Scientist: The target is the YjcQ protein from Bacillales, possibly a single domain of it: MINEEIKKLSDILLQSLYDYHFANNGGSYTLPKAMVNADASSKHAIEYLIEQGYAIDSGQGSENLVLAITAQGMDYINNK

The starting nanobody, numbered sequentially along its chain, is: QVQLVESGGALVQPGGSLRLSCAASGFIKGFDTVSWYRQAPGKEREWVAAIMEGVDFRSYEDSVKGRFTISRDDARNTVYLQMNSLKPEDTAVYYCARNVNNGNYSYYYWGQGTQVTVSS

Every structure and outcome here is predicted, and none is measured.

Does the first swap, binder tyrosine 108 to lysine in CDR3, raise binding?

Colleague: It doesn't; predicted binding is flat. The tyrosine only grazes target Thr30 and Asn64, and the lysine finds no lasting partner, so the ring seems dispensable. The starting design remains the baseline, the best design so far, on which each candidate is built.

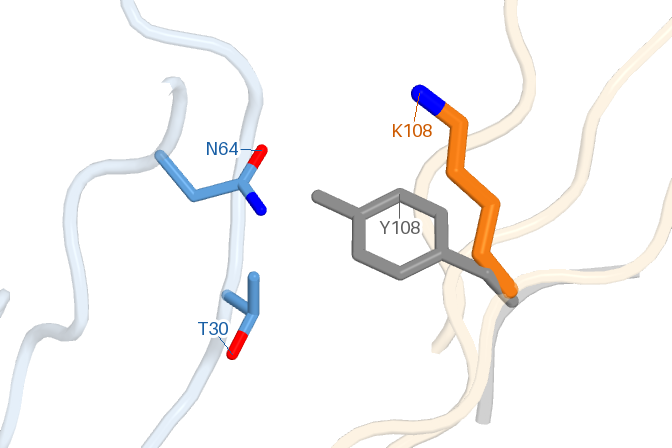
Binder tyrosine 108 to lysine, with the old side chain gray, the new one orange, and target Thr30 and Asn64 blue. Dashes in these pictures mark polar contacts in a single prediction; some don't hold up in repeat predictions, and the text doesn't count them.

Scientist: Is it favourable to change phenylalanine 57 to leucine in CDR2 and asparagine 101 to glutamine in CDR3?

Colleague: No, the prediction is unfavourable. In the baseline, binder Phe57 rests against target Leu13, Met35 and Ser42, while binder Asn101 lies against target Tyr20, Tyr29 and Thr30 and hydrogen-bonds to the Thr30 backbone. The candidate cannot be placed reliably on the target, and neither swap can be blamed alone.

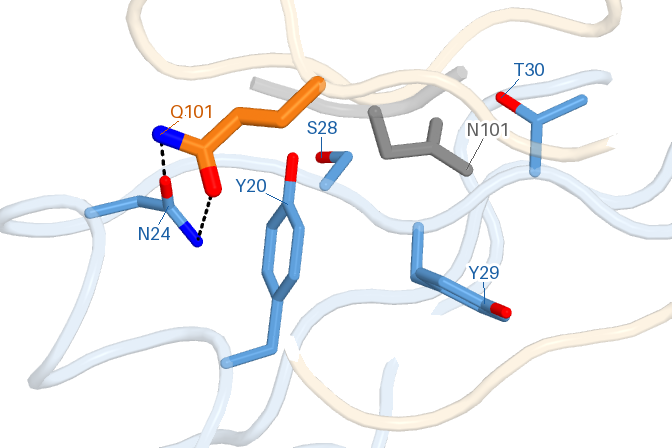
Binder asparagine 101 to glutamine, beside target Tyr20, Tyr29 and Thr30.

Scientist: Would serine 35 to threonine, in CDR1, improve, impair or maintain binding?

Colleague: It is expected to maintain it, so the baseline stands. The serine brushes target Pro32, and the threonine has no consistent contact. Elsewhere, binder Ser59 and Lys65 trade contacts with target Met35 and Ala38 for ones with Asp39, including a salt bridge from the lysine, with no apparent net gain.

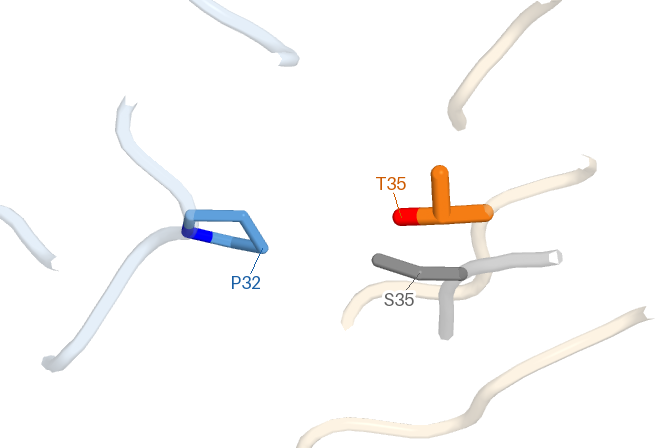
Binder serine 35 to threonine, near target Pro32.

Scientist: What happens with threonine 33 to isoleucine in CDR1, plus phenylalanine 57 to aspartate?

Colleague: Predicted binding drops sharply, and no trustworthy pose emerges. In the baseline, binder Thr33 hydrogen-bonds to target Tyr29 and touches Met35. Isoleucine cannot make that side-chain bond, and aspartate would put a charge against the target's hydrophobic Leu13 and Met35. Burying a charge is usually costly, but this pair doesn't separate the two effects.

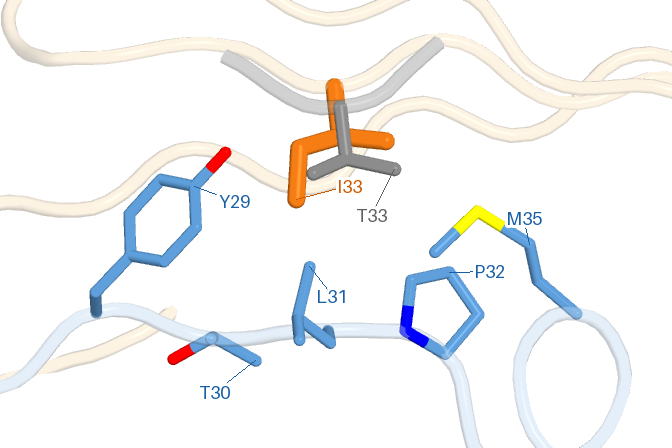
Binder threonine 33 to isoleucine, with target Tyr29, Leu31, Pro32 and Met35.

Scientist: Should phenylalanine 57 to valine, with asparagine 99 to methionine in CDR3, go into affinity maturation?

Colleague: That's optional; modelled binding seems unaffected, and neither is kept. Binder Val57 reaches only target Met35. Binder Met99 leans on target Thr30, whose backbone the asparagine hydrogen-bonds to, and binder Asp32 and Thr33 lose their bonds to target Tyr29. The new packing may offset these losses.

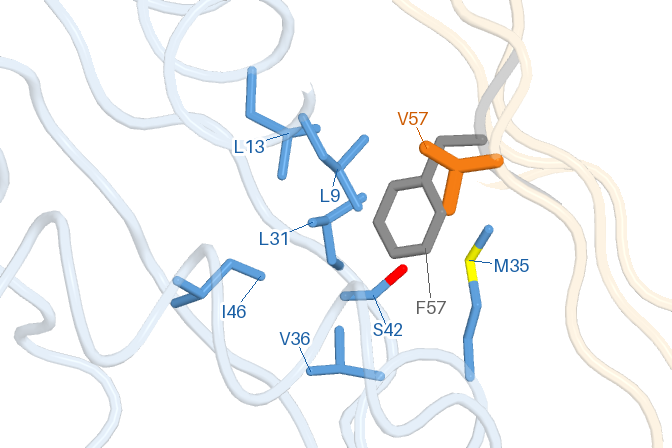
Binder phenylalanine 57 to valine, among target Leu9, Leu13, Met35 and Ser42.

Scientist: Does binding rise with serine 59 to isoleucine in CDR2 and asparagine 102 to phenylalanine in CDR3?

Colleague: It doesn't; it is predicted to fall. Binder Ser59 touches target Met35 and hydrogen-bonds to its backbone, whereas binder Asn102 only skims target Tyr20 and Asn24. Both replacements are bulkier and nonpolar, but with no dependable model of this complex, the cause stays open.

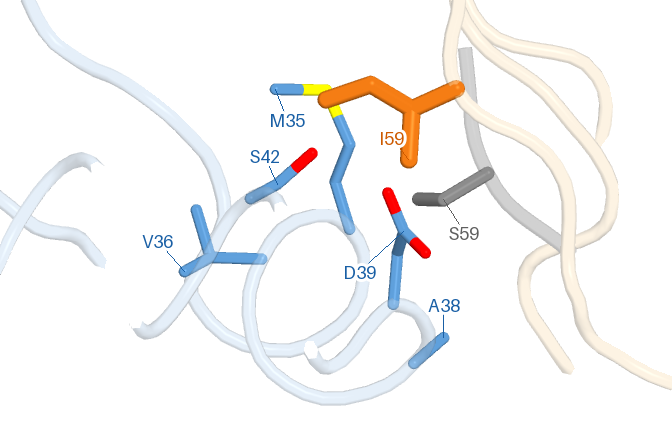
Binder serine 59 to isoleucine, near target Met35, Ala38, Asp39 and Ser42.

Scientist: Is it favourable to combine methionine 52 to leucine in CDR2, phenylalanine 57 to leucine and asparagine 102 to arginine?

Colleague: It is computed to be neutral, so the baseline holds. Binder Leu52 keeps target Tyr29 and exchanges Leu13 for Leu31. Binder Leu57 also lets go of target Leu13, while Arg102 stays peripheral. Binder Gly103 gains a backbone hydrogen bond with target Ser28, perhaps balancing the contacts that binder Asp32 and Thr33 lose.

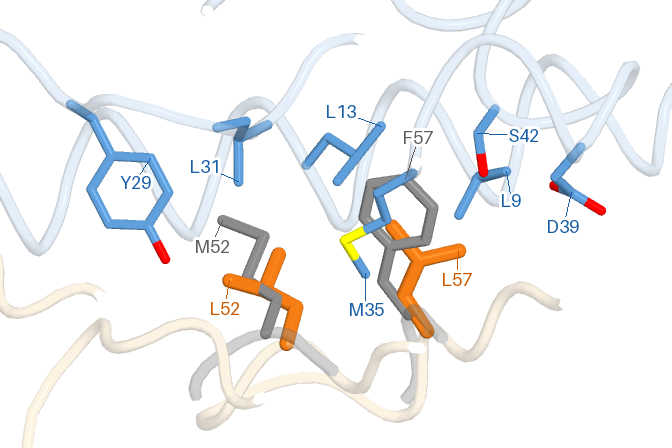
Binder phenylalanine 57 to leucine and methionine 52 to leucine, with target Leu13, Tyr29, Leu31 and Met35.

Scientist: What is your estimate for phenylalanine 31 to leucine with aspartate 32 to glycine, both in CDR1?

Colleague: They likely maintain binding, by the prediction, and aren't carried forward. Binder Leu31 keeps the ring's contacts with target Tyr20 and Tyr29 but misses Asp19. Binder positions 32 and 33 lose their hydrogen bonds to target Tyr29. In possible compensation, binder Asn101 gains a backbone bond to target Tyr20 and touches Ser28.

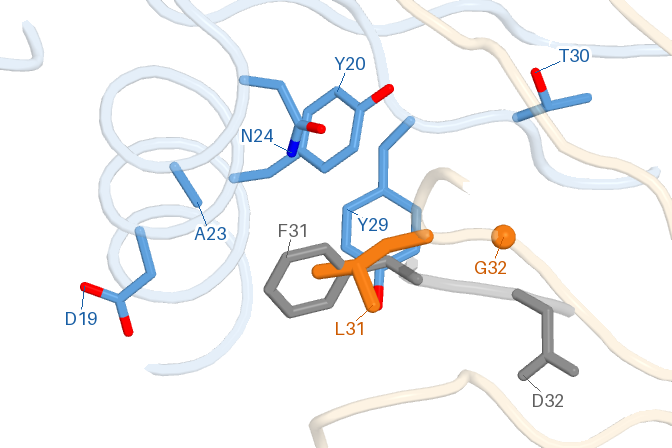
Binder phenylalanine 31 to leucine and aspartate 32 to glycine, with target Asp19, Tyr20, Tyr29 and Thr30.

Scientist: What happens with binder phenylalanine 31 to leucine, threonine 33 to phenylalanine and asparagine 101 to phenylalanine?

Colleague: Expected binding goes down a long way. All three original residues meet target Tyr29, so two new rings might crowd that spot while removing hydrogen bonds. That is only an inference, since the candidate's position on the target is uncertain.

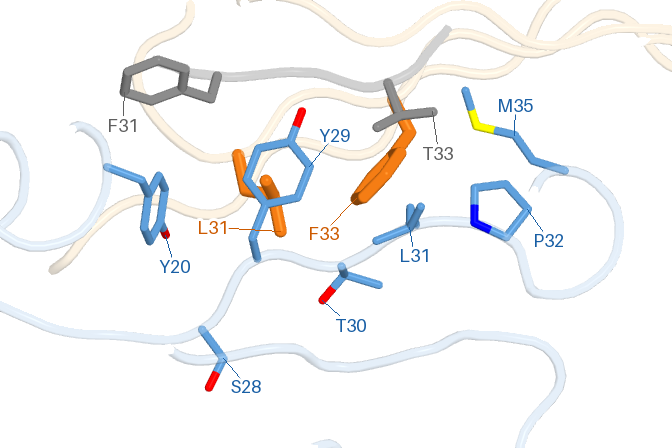
Binder threonine 33 to phenylalanine and phenylalanine 31 to leucine, laid onto the baseline's pose near target Tyr20, Tyr29 and Met35.

Scientist: Do isoleucine 51 to valine and serine 59 to proline, both in CDR2, belong in a maturation round?

Colleague: They're optional; predicted binding hardly moves, and the baseline is unchanged. Binder position 51 loses only a glancing contact with target Met35. Binder Pro59 gives up the serine's hydrogen bond but sits against target Met35 and Asp39, so that bond appears replaceable. Binder Thr33 and Lys65 also release target Met35 and Ala38, respectively.

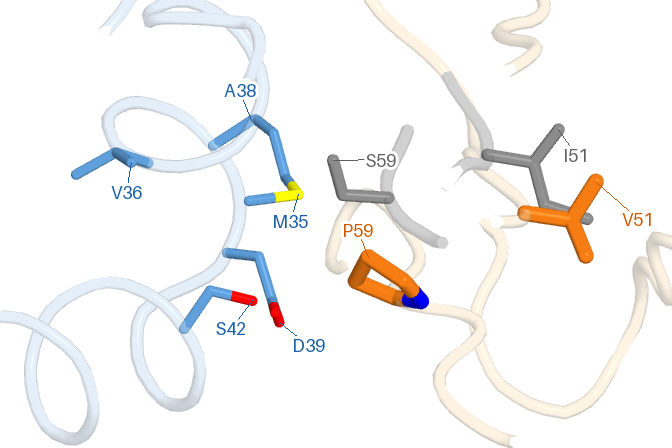
Binder serine 59 to proline and isoleucine 51 to valine, beside target Met35, Ala38 and Asp39.

Scientist: Do binder methionine 52 to valine, valine 55 to leucine and asparagine 101 to phenylalanine raise binding?

Colleague: No, they lower it in the prediction. In the baseline's CDR2, Met52 contacts target Leu13 and Tyr29, and Val55 contacts target Ile12. A phenylalanine side chain at binder position 101 cannot hydrogen-bond to target Thr30, but with three swaps and no convincing pose, that is just one possible cause.

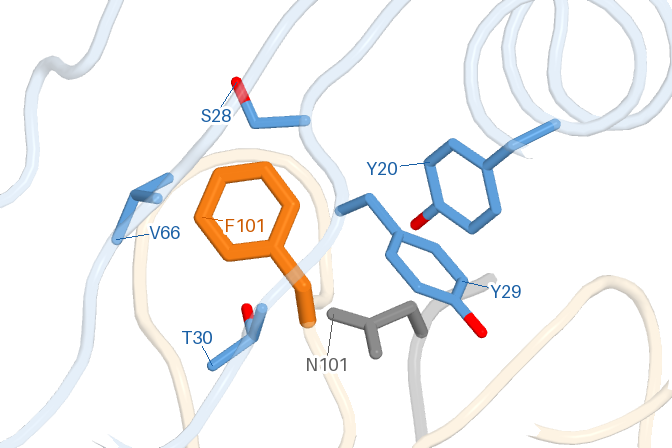
Binder asparagine 101 to phenylalanine, with target Tyr20, Ser28, Tyr29 and Thr30.

Scientist: Is binder phenylalanine 31 to leucine with serine 59 to isoleucine a favourable change?

Colleague: No, it is computed to be unfavourable, and its contacts can't be reliably assigned. Binder Leu31 is tolerated in one earlier candidate, while Ile59 appears in two that fare worse. A branched side chain may fit poorly beside the backbone of target Met35, although no candidate isolates it.

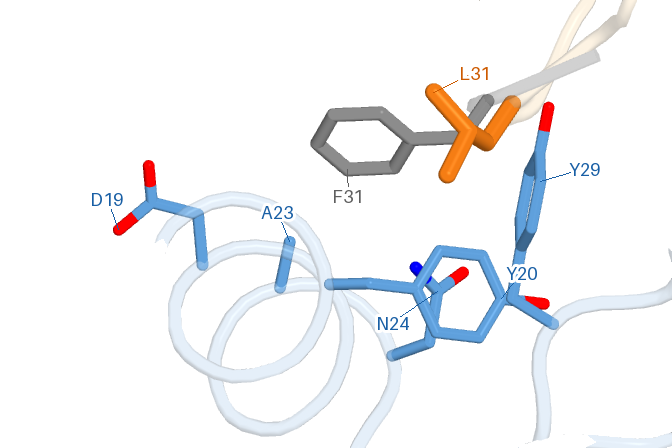
Binder phenylalanine 31 to leucine, near target Asp19, Tyr20, Ala23 and Tyr29.

Scientist: Would binder asparagine 102 to arginine with tyrosine 108 to lysine improve, impair or maintain binding?

Colleague: It likely improves predicted binding, and this candidate becomes the baseline. Binder position 102 goes from a faint contact to a hydrogen bond between its backbone and target Tyr20. Binder Gly103 and Asn104 bond to the backbone of target Ser28, and binder Phe31 takes over from Asp32 in bonding to target Tyr29.

Binder Lys108 has no stable partner, so the gain may come from how the loop sits rather than from charge pairing. Each swap appears earlier in a neutral candidate, so the credit goes to the pair.

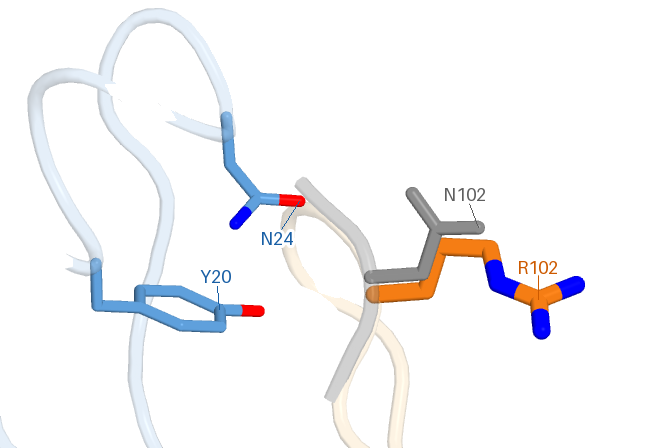
Binder asparagine 102 to arginine, beside target Tyr20 and Asn24.

Scientist: What happens with aspartate 56 to glycine and phenylalanine 57 to leucine, in CDR2?

Colleague: Modelled binding goes down. In this baseline, binder Phe57 covers target Leu9, Leu13, Met35 and Ser42, which leucine scarcely reaches. Binder Met52 also loses target Met35. Looser packing is a plausible cause, though the glycine, which drops a marginal contact with target Ile12, could also make the loop more flexible.

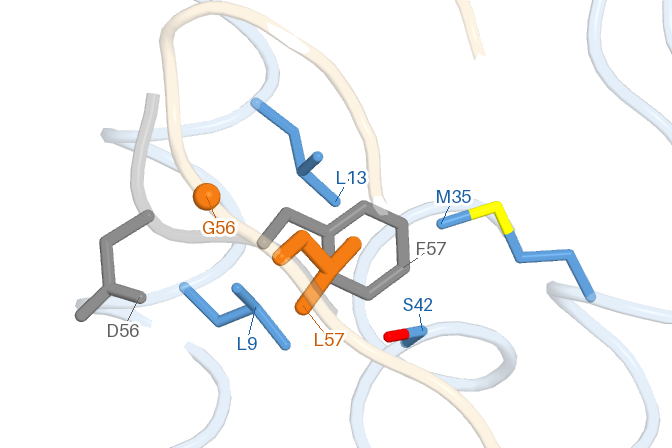
Binder phenylalanine 57 to leucine and aspartate 56 to glycine, with target Leu9, Leu13, Met35 and Ser42.

Scientist: Should binder asparagine 99 to leucine go into maturation?

Colleague: Yes; it is predicted to boost binding and joins the baseline. By now the asparagine only brushes target Pro32, whereas leucine nestles against Thr30, Leu31 and Pro32. This stretch seems to suit a nonpolar side chain, consistent with methionine being tolerated earlier. Binder Lys108 also gains a salt bridge with target Glu63, while binder Thr33 loses its bond to target Tyr29.

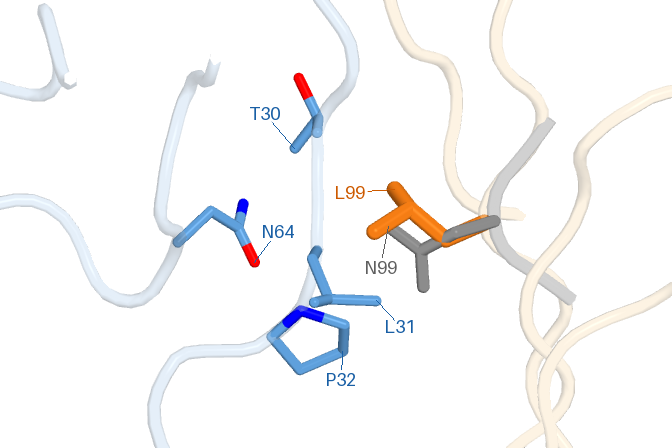
Binder asparagine 99 to leucine, with target Thr30, Leu31 and Pro32.

Scientist: Does binder phenylalanine 57 to isoleucine raise binding?

Colleague: It doesn't; it lowers computed binding. Isoleucine holds target Leu9 and Leu13 but loses Met35 and Ser42, suggesting that it is too short to span the patch as the ring does. Binder Thr33 also comes off target Met35, and binder Asn104 loses a bond to target Ser28.

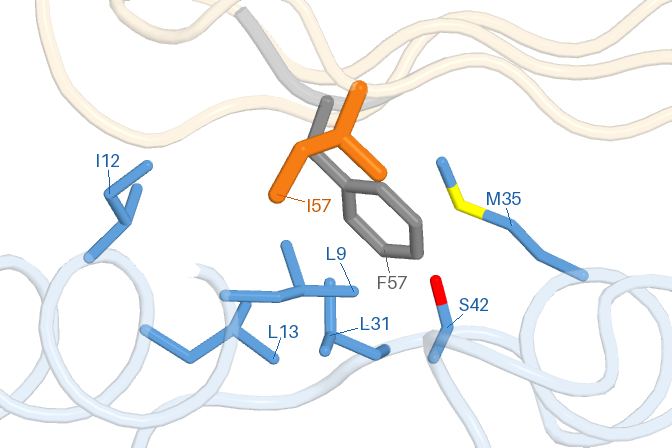
Binder phenylalanine 57 to isoleucine, among target Leu9, Leu13, Met35 and Ser42.

Scientist: Is glycine 103 to phenylalanine, in CDR3, favourable?

Colleague: No, it is predicted to be strongly unfavourable. The glycine's backbone hydrogen-bonds to target Tyr20, Asn24 and Ser28, and phenylalanine keeps only the Asn24 bond. Binder Arg102 and Asn104 lose their bonds too. Glycine probably allows a close approach or a backbone shape that a bulky residue cannot match.

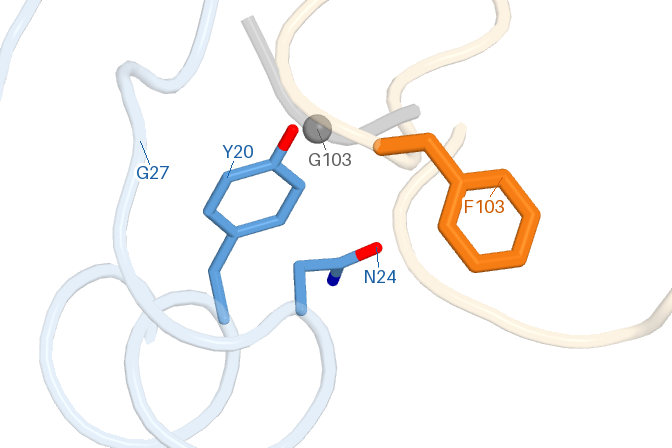
Binder glycine 103 to phenylalanine, near target Tyr20, Asn24 and Gly27.

Scientist: What do you estimate for binder threonine 33 to isoleucine, methionine 52 to leucine and asparagine 101 to glutamine?

Colleague: They are expected to improve binding, and all three enter the baseline. Binder Ile33 keeps target Pro32 and trades Met35 for Tyr29 and Leu31. With the threonine's hydrogen bond already gone, a nonpolar residue may fit better. Binder Leu52 retains only target Tyr29, and Gln101 preserves the asparagine's contacts.

Elsewhere, binder Trp47 and Ser59 pick up target Asp39, and binder Phe57 exchanges target Ser42 for Ile12, while binder Phe31 and Ala50 each lose a contact. No single swap can claim the gain.

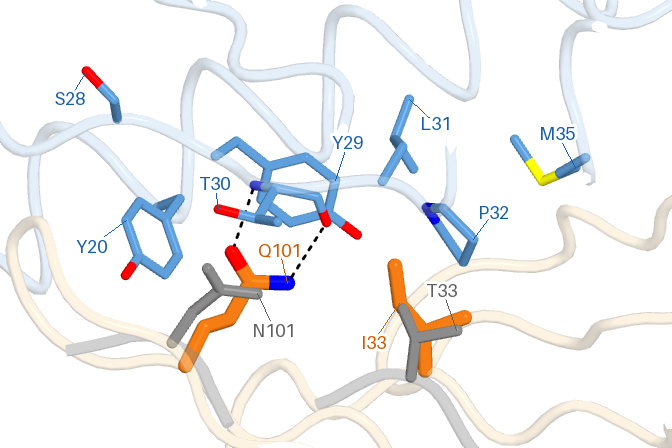
Binder asparagine 101 to glutamine and threonine 33 to isoleucine, with target Tyr20, Tyr29, Thr30, Leu31 and Pro32.

Scientist: What happens with binder phenylalanine 57 to methionine, glutamine 101 to asparagine and, also in CDR3, serine 106 to alanine?

Colleague: Predicted binding falls steeply. Binder Met57 keeps target Leu13 and Met35 but loses Leu9 and Ile12, while binder Asn101 and Ala106 hold their predecessors' contacts. Framework Trp47 loses target Asp39, and framework Asp62 loses a backbone bond with target Ala38. Removing the ring may matter, but other contacts are gained, and the size of the drop isn't fully explained.

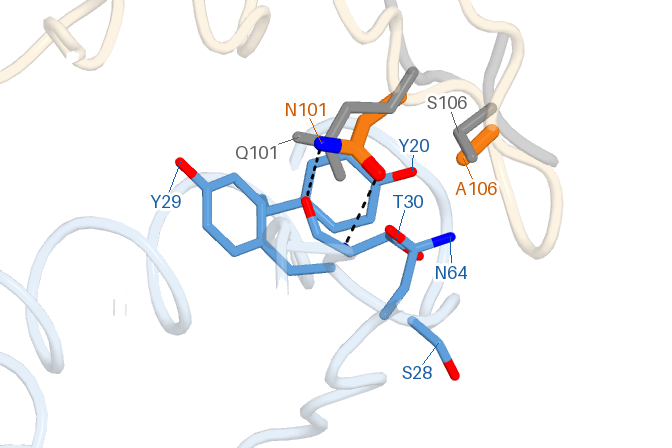
Binder glutamine 101 to asparagine and serine 106 to alanine, with target Tyr20, Tyr29, Thr30 and Asn64.

Scientist: Which design comes out best overall?

Colleague: The current baseline, with binder Ile33, Leu52, Leu99, Gln101, Arg102 and Lys108. It is predicted to bind far better than the start, and its interface is modelled with confidence.

Its sequence is: QVQLVESGGALVQPGGSLRLSCAASGFIKGFDIVSWYRQAPGKEREWVAAILEGVDFRSYEDSVKGRFTISRDDARNTVYLQMNSLKPEDTAVYYCARLVQRGNYSYKYWGQGTQVTVSS

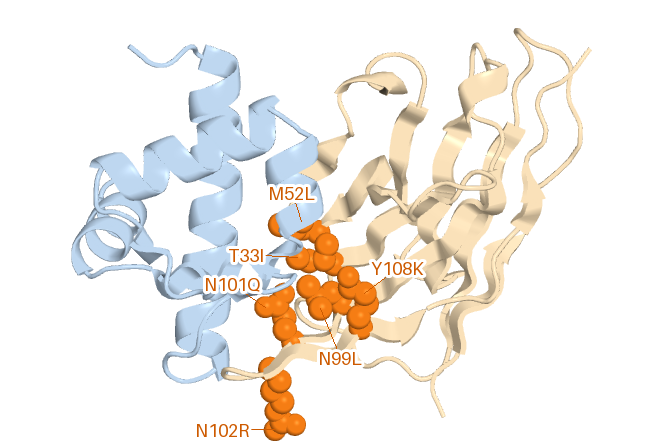
The whole final complex, with the target pale blue, the binder pale orange, and side chains that differ from the start as orange spheres.

Scientist: What does this target want from a binder?

Colleague: The predictions favour a hydrophobic centre with hydrogen bonds on either side. Binder position 57 does best with phenylalanine, spanning target Leu9, Ile12, Leu13 and Met35; candidates with smaller residues there are neutral at most. Aliphatic side chains at binder positions 33, 52 and 99 cover the target strand from Tyr29 to Pro32, with the clearest evidence for Leu99.

On one side, binder Phe31 meets target Tyr20 and Tyr29, and an amide at binder position 101 bonds to the backbone of target Thr30. Binder Arg102, Gly103 and Asn104 bond to target Tyr20, Asn24 and Ser28, largely through backbone atoms. On the other side, framework Trp47 covers target Ala34, Met35 and Ala38, while binder Ser59 and Lys65 engage target Asp39.

The predictions argue most directly against adding bulk at binder position 103 or shrinking 57. Less certainly, they disfavour a charge at 57, aromatic rings at 33 or 101, and isoleucine at 59. They also favour revisiting swaps in new combinations, since five of the six kept first appear in candidates that bring no gain.